User: A tyrosine sits among acidic residues on one strand of my target, a TIGR04219 family outer membrane beta-barrel protein from Gammaproteobacteria. What suits a nanobody at this site?

Target: MNKLFFASAALVLAASTQAATVKQAGIMSDYLFRGISQTNHDIGVYVKATNTNKNAYSSIRFININASEEAEGVPVEMDVNFGYNMQFDDFNIDLEVITYNYLVDTRSDETEFKIGTSLNNVLDINLYRGIKRNTWYPELVLEKYLSNRLYLDASAGVWLKDDVDDIGITGHVELGRDFPELYGIDIYVGASAISDSTPFGGEYDQDEEDINYLFGLRKNF

Starting nanobody: QVQLVESGGGLVQAGGSLRLSCAASGRIREILVMGWFRQAPGKEREFVAAINIKSGDTYYADSVKGRFTISRDNAKNTVYLQMNSLKPEDTAVYYCAASEASDDVTDPEVYNYWGQGTQVTVSS

Here is the predicted structure of the unmutated complex.
Amino acid sequence: MNKLFFASAALVLAASTQAATVKQAGIMSDYLFRGISQTNHDIGVYVKATNTNKNAYSSIRFININASEEAEGVPVEMDVNFGYNMQFDDFNIDLEVITYNYLVDTRSDETEFKIGTSLNNVLDINLYRGIKRNTWYPELVLEKYLSNRLYLDASAGVWLKDDVDDIGITGHVELGRDFPELYGIDIYVGASAISDSTPFGGEYDQDEEDINYLFGLRKNF
Amino acid sequence: QVQLVESGGGLVQAGGSLRLSCAASGRIREILVMGWFRQAPGKEREFVAAINIKSGDTYYADSVKGRFTISRDNAKNTVYLQMNSLKPEDTAVYYCAASEASDDVTDPEVYNYWGQGTQVTVSS
């Protein structure tokens, strides 16, 4: 199983990297995914590559996580995504398959299907369906430059799970600045929150209902 | 997930000026370079100018240096091409393009997104 998974991931990476380069790398004080720390509030480091050919796109990301005490191996999450974007006059439809591969504990592996669109060219509206954990995650995303170098990234969403009455409202905001004089490194600060992590599930992600602040660096290549 | 819409094309006499605009929408934070290409009838699409929207670095084809200026206004998600001292040879359809990479900005194969084009006609 693990050997077949690594072979499949290597094949996907090879196919996706025929014309791809590393698009982004970053370091952050906390890897917060939809309000939930994946590093137990420790440093996250990632690399990501994306390839876009007309309407189709694919990406791969490696990022460290906090392994459970039961897990053995390398505490890394590998995300592999494939998507297709259809543009119409005033709107688009974006379809994506997202796979989350936890190399130290494949029991946590997940696949999500996404459908999304842009509203008035400023706001993305997305819906994710997680098929293993039976979750839904409606999401709004805003990405906006405030000036030539200062930008705001914000999102809000709701964790929902089949047959679970609790809901988890999430929010995330980053204020960042481009620094060309620092070899094109962005510096950003941000905050992330979740009201209730119960719909997400899993014992690794039981954060308190407080705001988590973060600081980070990233570079686009 | 990025759309590009050009505007500002038209008819102008030789020696005149035009300003082209390219408005970007969608997932703009993925974009690193925006540029302009042009295509005259029966010719291949050729590079005109590009700008790295994060650094502000600019690139120009030799044929337009000193006459054309590319600039950006990230708060409006817009890139401009100011075209001065226009010549009949500048007549073409001008295309806005955007790339997630900063390599080889003169190669159209590097650009992931393209606009529909705007006609510029320079009369003698």

Model: That tyrosine is the target's Y145. Numbering runs sequentially along each chain, without an antibody scheme. All structures and binding changes here are computed by a model, not measured.

User: The binder's S55, in CDR2, rests against the target's P180. Is S55R predicted to bind more tightly than the start?

Model: No, less tightly. The arginine only grazes target P180 and Y183, and the binder shifts, losing its Q1 contact with target N85. A long, positive side chain seems a poor fit, so serine stays.

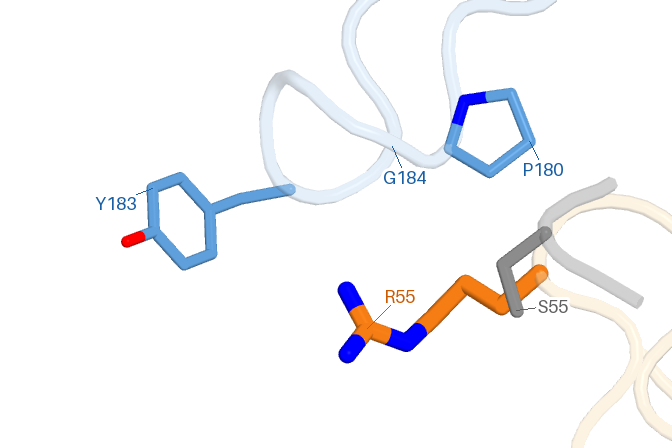
S55R near target P180 and Y183, with the old side chain gray, the new one orange and target residues blue. In every panel, a dashed line is a polar contact in that particular model; the discussion ignores those that don't recur across predictions.

User: Suppose S55F replaces that same serine beside P180. Is that a predicted upgrade?

Model: No, more of a wash. The ring lies against target Y145, R149 and D178, but in a different pose, which may simply trade one fit for another. The start remains the current lead.

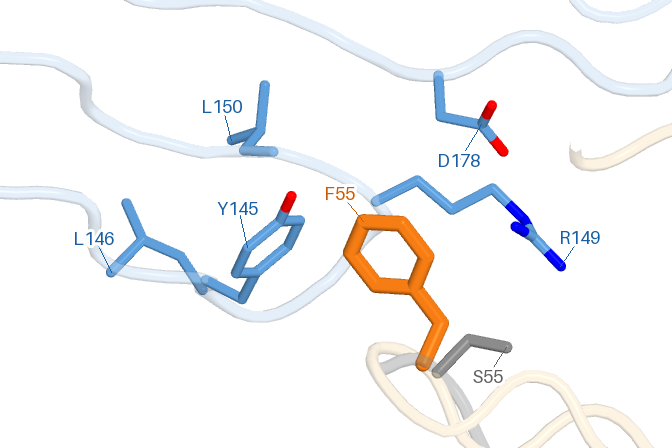
S55F near target Y145, R149 and D178, with the old binder laid onto the new pose.

User: The binder's E100, in CDR3, brushes target T50 and T52. What is your estimate for E100G?

Model: It strengthens binding, by this estimate, and becomes the current lead. Glycine only skims target V22, N220 and F221, but CDR1 resettles: binder I28 packs against target E143, and binder R29 gains backbone hydrogen bonds to E143 and N220. Removing a charged side chain with no partner may let the loops seat better.

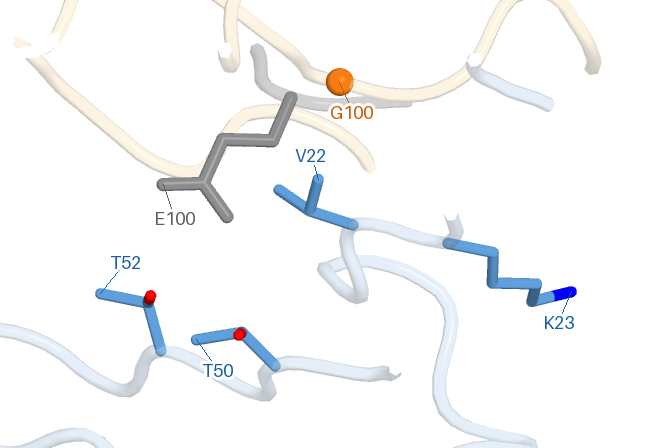
E100G with target V22, T50 and T52.

User: Binder G26 lies lightly against target N121, D124 and E143. Binder K54 hydrogen-bonds to Y145 and forms salt bridges with D178 and D186, while S55 meets P180. Would you keep G26D/K54L/S55R?

Model: Drop it; predicted binding suffers badly. The model cannot place this candidate reliably. Leucine cannot form lysine's salt bridges, and aspartate may repel the nearby target acids, but the mutations' effects cannot be separated.

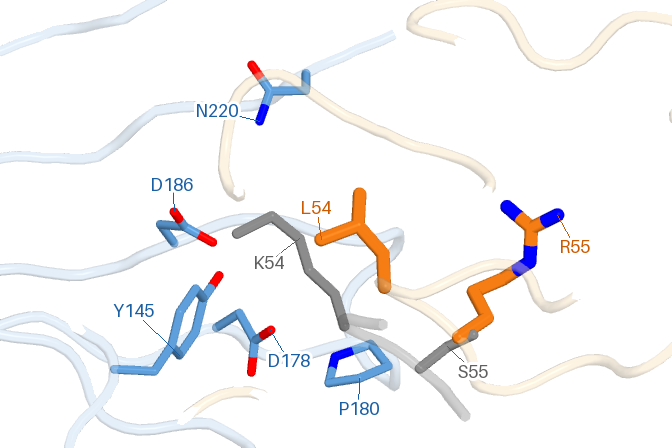
K54L and S55R with target Y145, D178, P180 and D186.

User: In CDR1, binder R29 bonds to target E143, Y145 and N220, lies against Y151 and pairs with D153. Binder E30 grazes V22 and N220. Is R29K/E30L expected to bind more tightly than the current lead?

Model: No, far less tightly. Lysine keeps the D153 salt bridge but loses the hydrogen bonds and the Y151 contact, while leucine hardly reaches V22. Preserving that charge pair is apparently not enough, though either mutation could be responsible.

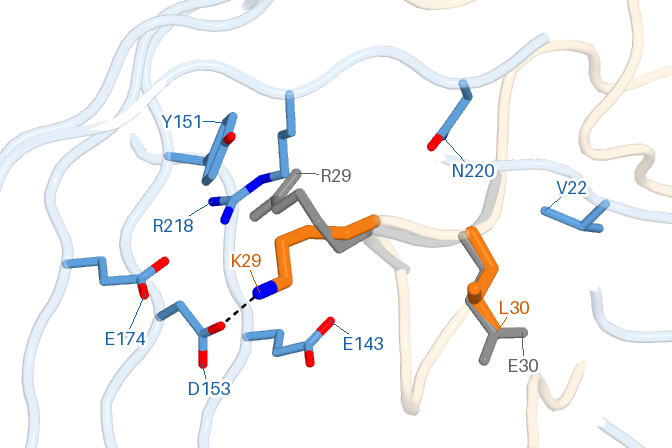
R29K and E30L with target V22, E143, Y151 and D153.

User: Suppose only E30G goes in, removing that light touch on target V22 and N220. An upgrade?

Model: No, a large predicted downgrade. Glycine still skims V22, but binder R29 loses its backbone bond to N220, and binder R72 leaves target N148. Glutamate's own sparse contacts don't explain this; it may help hold CDR1 in place.

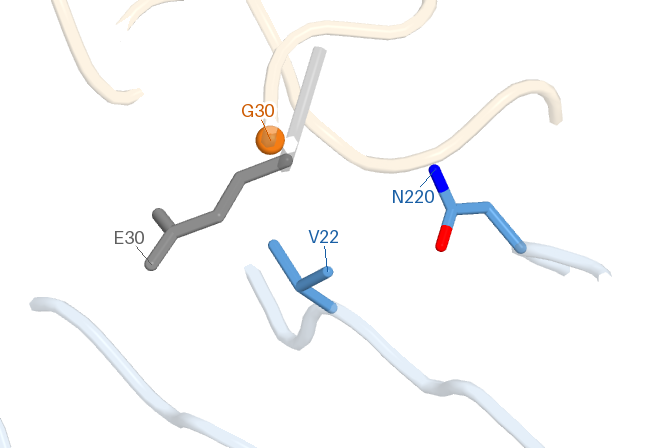
E30G with target V22 and N220.

User: Binder L32 and G100 both brush target N220 and F221, and K54 pairs with D178 and D186. What is your estimate for L32Y/K54Y/G100L?

Model: It weakens binding greatly, by this estimate, and is discarded. No dependable pose emerges. Lost charge pairing and added bulk are both plausible causes.

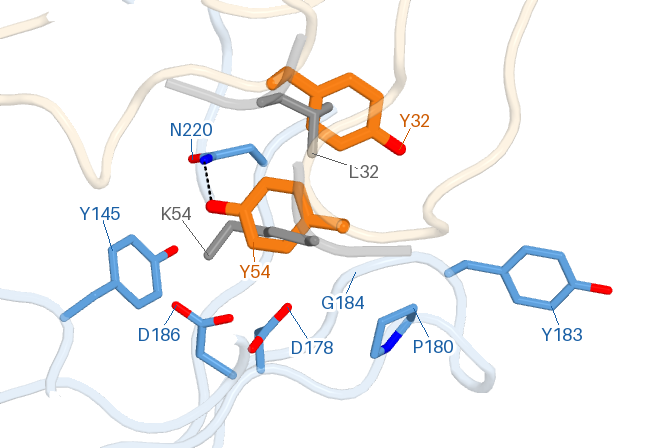
K54Y and L32Y with target Y145, D178, D186 and N220.

User: Would you keep K54Y/G100F, which replaces that same salt-bridging lysine and the glycine near target V22 and F221?

Model: Drop it; predicted binding falls sharply, again without a trustworthy pose. Each candidate replacing K54 fares badly, suggesting its charge matters, although each carries other mutations too.

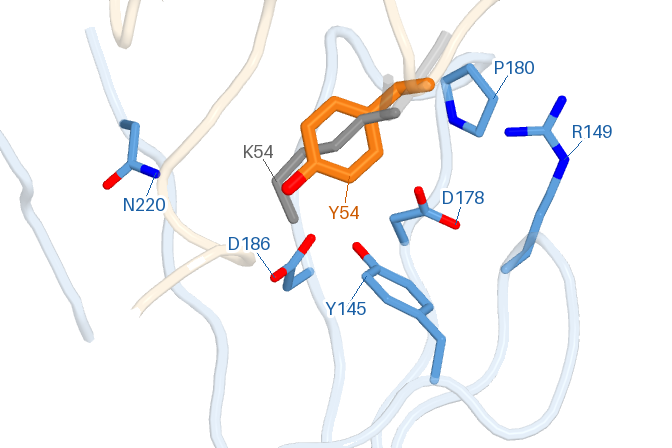
K54Y with target Y145, D178 and D186.

User: Binder A101 just reaches target T21 and F221. Is A101L predicted to bind more tightly than the current lead?

Model: No, less tightly, so alanine stays. Leucine adds only a glancing contact with target A19. The contacts leave the loss unexplained, though the extra bulk evidently finds no pocket.

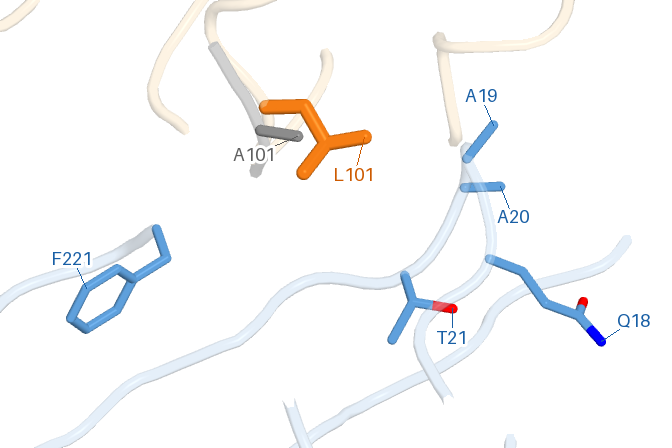
A101L with target A19, T21 and F221.

User: Binder R29 lies along target E143, Y145, Y151 and D153, S55 meets P180, and V110 grazes A19 and A20. Would R29K/S55P/V110P be an upgrade?

Model: No, a severe predicted downgrade, with the binder's placement uncertain. Prolines restrict the backbone and could distort CDR2 and CDR3, but R29K also appears in an earlier poor candidate.

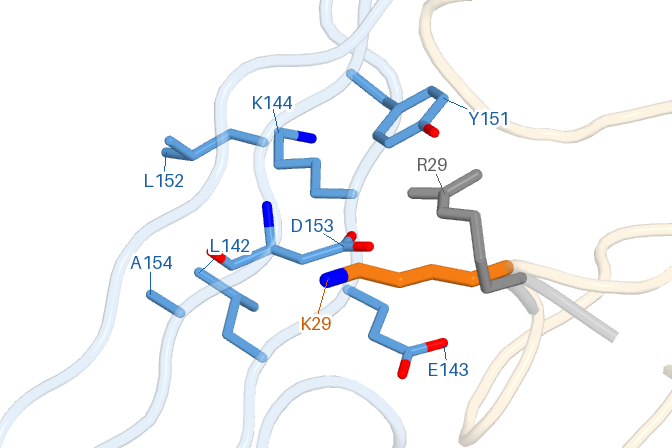
R29K near target E143, Y151 and D153, with the variant laid onto the earlier design's pose.

User: What is your estimate for R29S/I53L/S102F? Besides R29's contacts there, binder I53 brushes target Y145 and N148, and S102 brushes F221.

Model: It weakens binding greatly, by this estimate, so the current lead stands. The model settles on no convincing pose. Serine may be too short to cover the target's tyrosines, but no mutation is isolated.

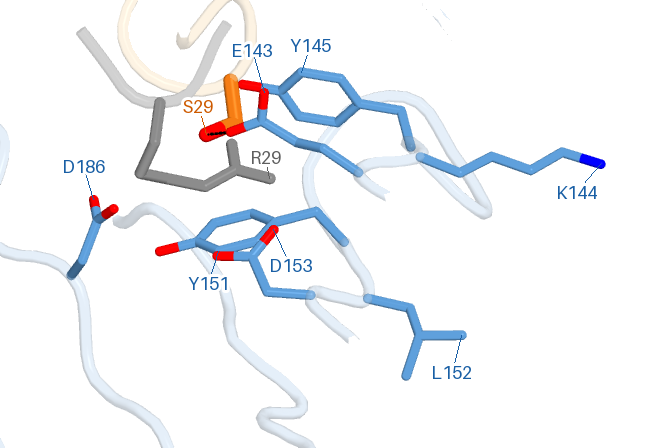
R29S with target E143, Y145, Y151 and D153.

User: Binder S55 sits against target P180, and Y113 in CDR3 scarcely meets T52. Would you keep S55D/Y113W?

Model: Keep it; predicted binding improves, making this the current lead. Aspartate stays against P180, and tryptophan packs onto target V22. Binder E30 gains a salt bridge with target K48, and binder Q3 a hydrogen bond to S118, though K54 loses its bond to Y145. A larger ring covering a hydrophobic valine could help, but either mutation may contribute.

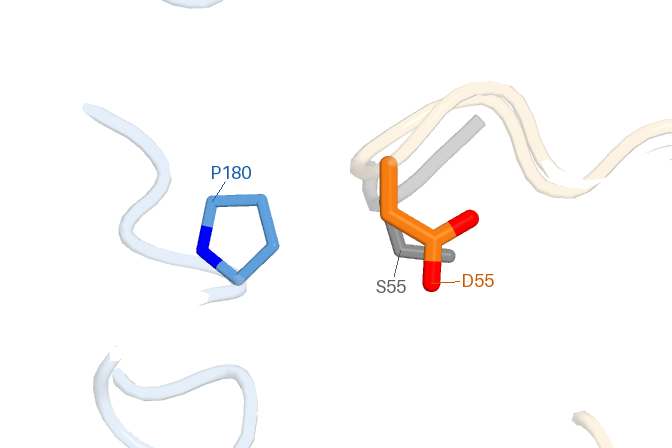
S55D with target P180.

User: Binder T106 has no lasting target contact, while N112 packs against and hydrogen-bonds to target A20 and T52. Is T106R/N112D expected to bind more tightly than the current lead?

Model: No, less tightly, and it is set aside. Arginine finds no steady partner. Aspartate bonds to target T21 instead of A20 and T52, and binder E109 loses its backbone bond to A20. Unlike asparagine, aspartate's side chain cannot donate hydrogen bonds, which may unsettle this network.

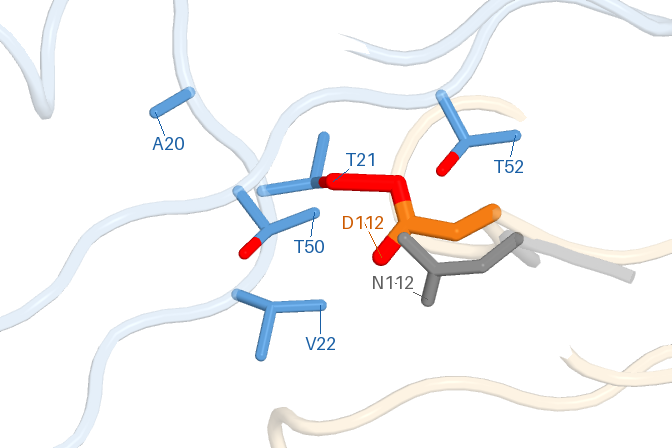
N112D with target A20, T21 and T52.

User: Binder G26 grazes target D124 and E143, and E109 bonds backbone to backbone with A20. Suppose G26P/E109N goes in. An upgrade?

Model: No, a predicted wash, so neither mutation carries forward. Proline nestles against target S118, V122 and D124, without a net benefit that would match those contacts. Asparagine retains the A20 bond, presumably because it needs only the backbone.

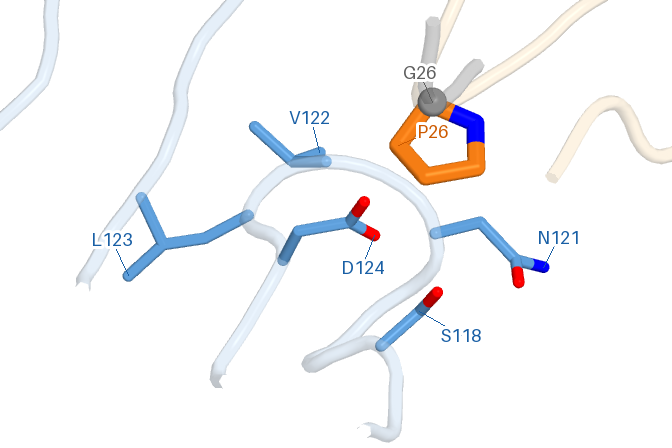
G26P with target S118, V122 and D124.

User: Binder R29 now bonds through its backbone to target E143, pairs with D153, and lies against Y151 and the like-charged R218. Binder L32 grazes N220, and E109 bonds to A20. What is your estimate for R29L/L32V/E109N?

Model: It strengthens binding, by this estimate, and becomes the current lead. Leucine keeps the backbone bond and packs across target E143, Y145, Y151 and D153. Valine sits against N220, and asparagine holds the A20 bond. Covering the tyrosines and removing repulsion from R218 may outweigh the lost salt bridge, though no mutation earns sole credit.

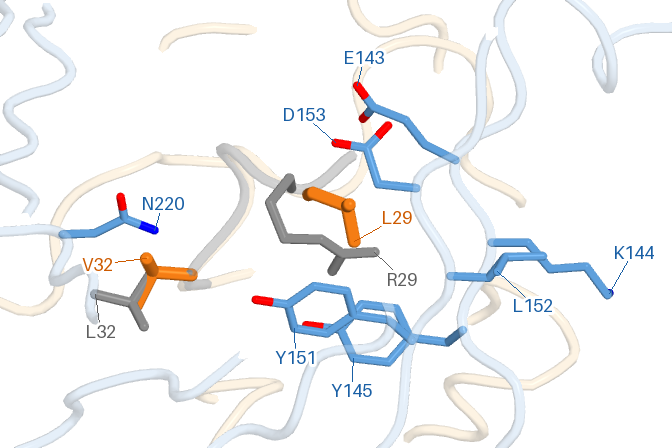
R29L and L32V with target E143, Y145, Y151, D153 and N220.

User: Which design comes out best overall?

Model: The one carrying R29L/L32V/S55D/E100G/E109N/Y113W. Its interface is confidently modelled, and its predicted binding is far better than the start's.

Final nanobody: QVQLVESGGGLVQAGGSLRLSCAASGRILEIVVMGWFRQAPGKEREFVAAINIKDGDTYYADSVKGRFTISRDNAKNTVYLQMNSLKPEDTAVYYCAASGASDDVTDPNVYNWWGQGTQVTVSS

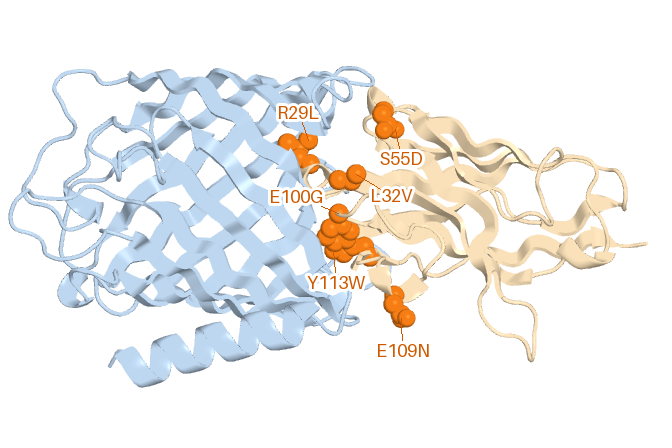
The final complex, with the target pale blue, the binder pale orange and side chains differing from the start as orange spheres.

User: So what does this target want from a binder?

Model: The predictions favor covering target Y145 with binder I53, framework N74 and leucine at 29, which also reaches Y151. Beside these, the backbone of binder residues 28 and 29 bonds to target E143. They also favor matched charges: binder R27 with E143, E30 with K48, and K54 with D178 and D186.

In CDR3, they favor small residues at 100 and 101, asparagine at 112 for hydrogen bonds to target A20 and T52, and tryptophan at 113 over V22. Elsewhere, compact side chains at binder 32 and 55 fit against target N220 and P180.

They argue against arginine at 55, glycine at 30 and leucine at 101. Less certainly, since these mutations come only in combinations, they disfavor replacing K54, lysine or serine at 29, bulk at 100 and aspartate at 112.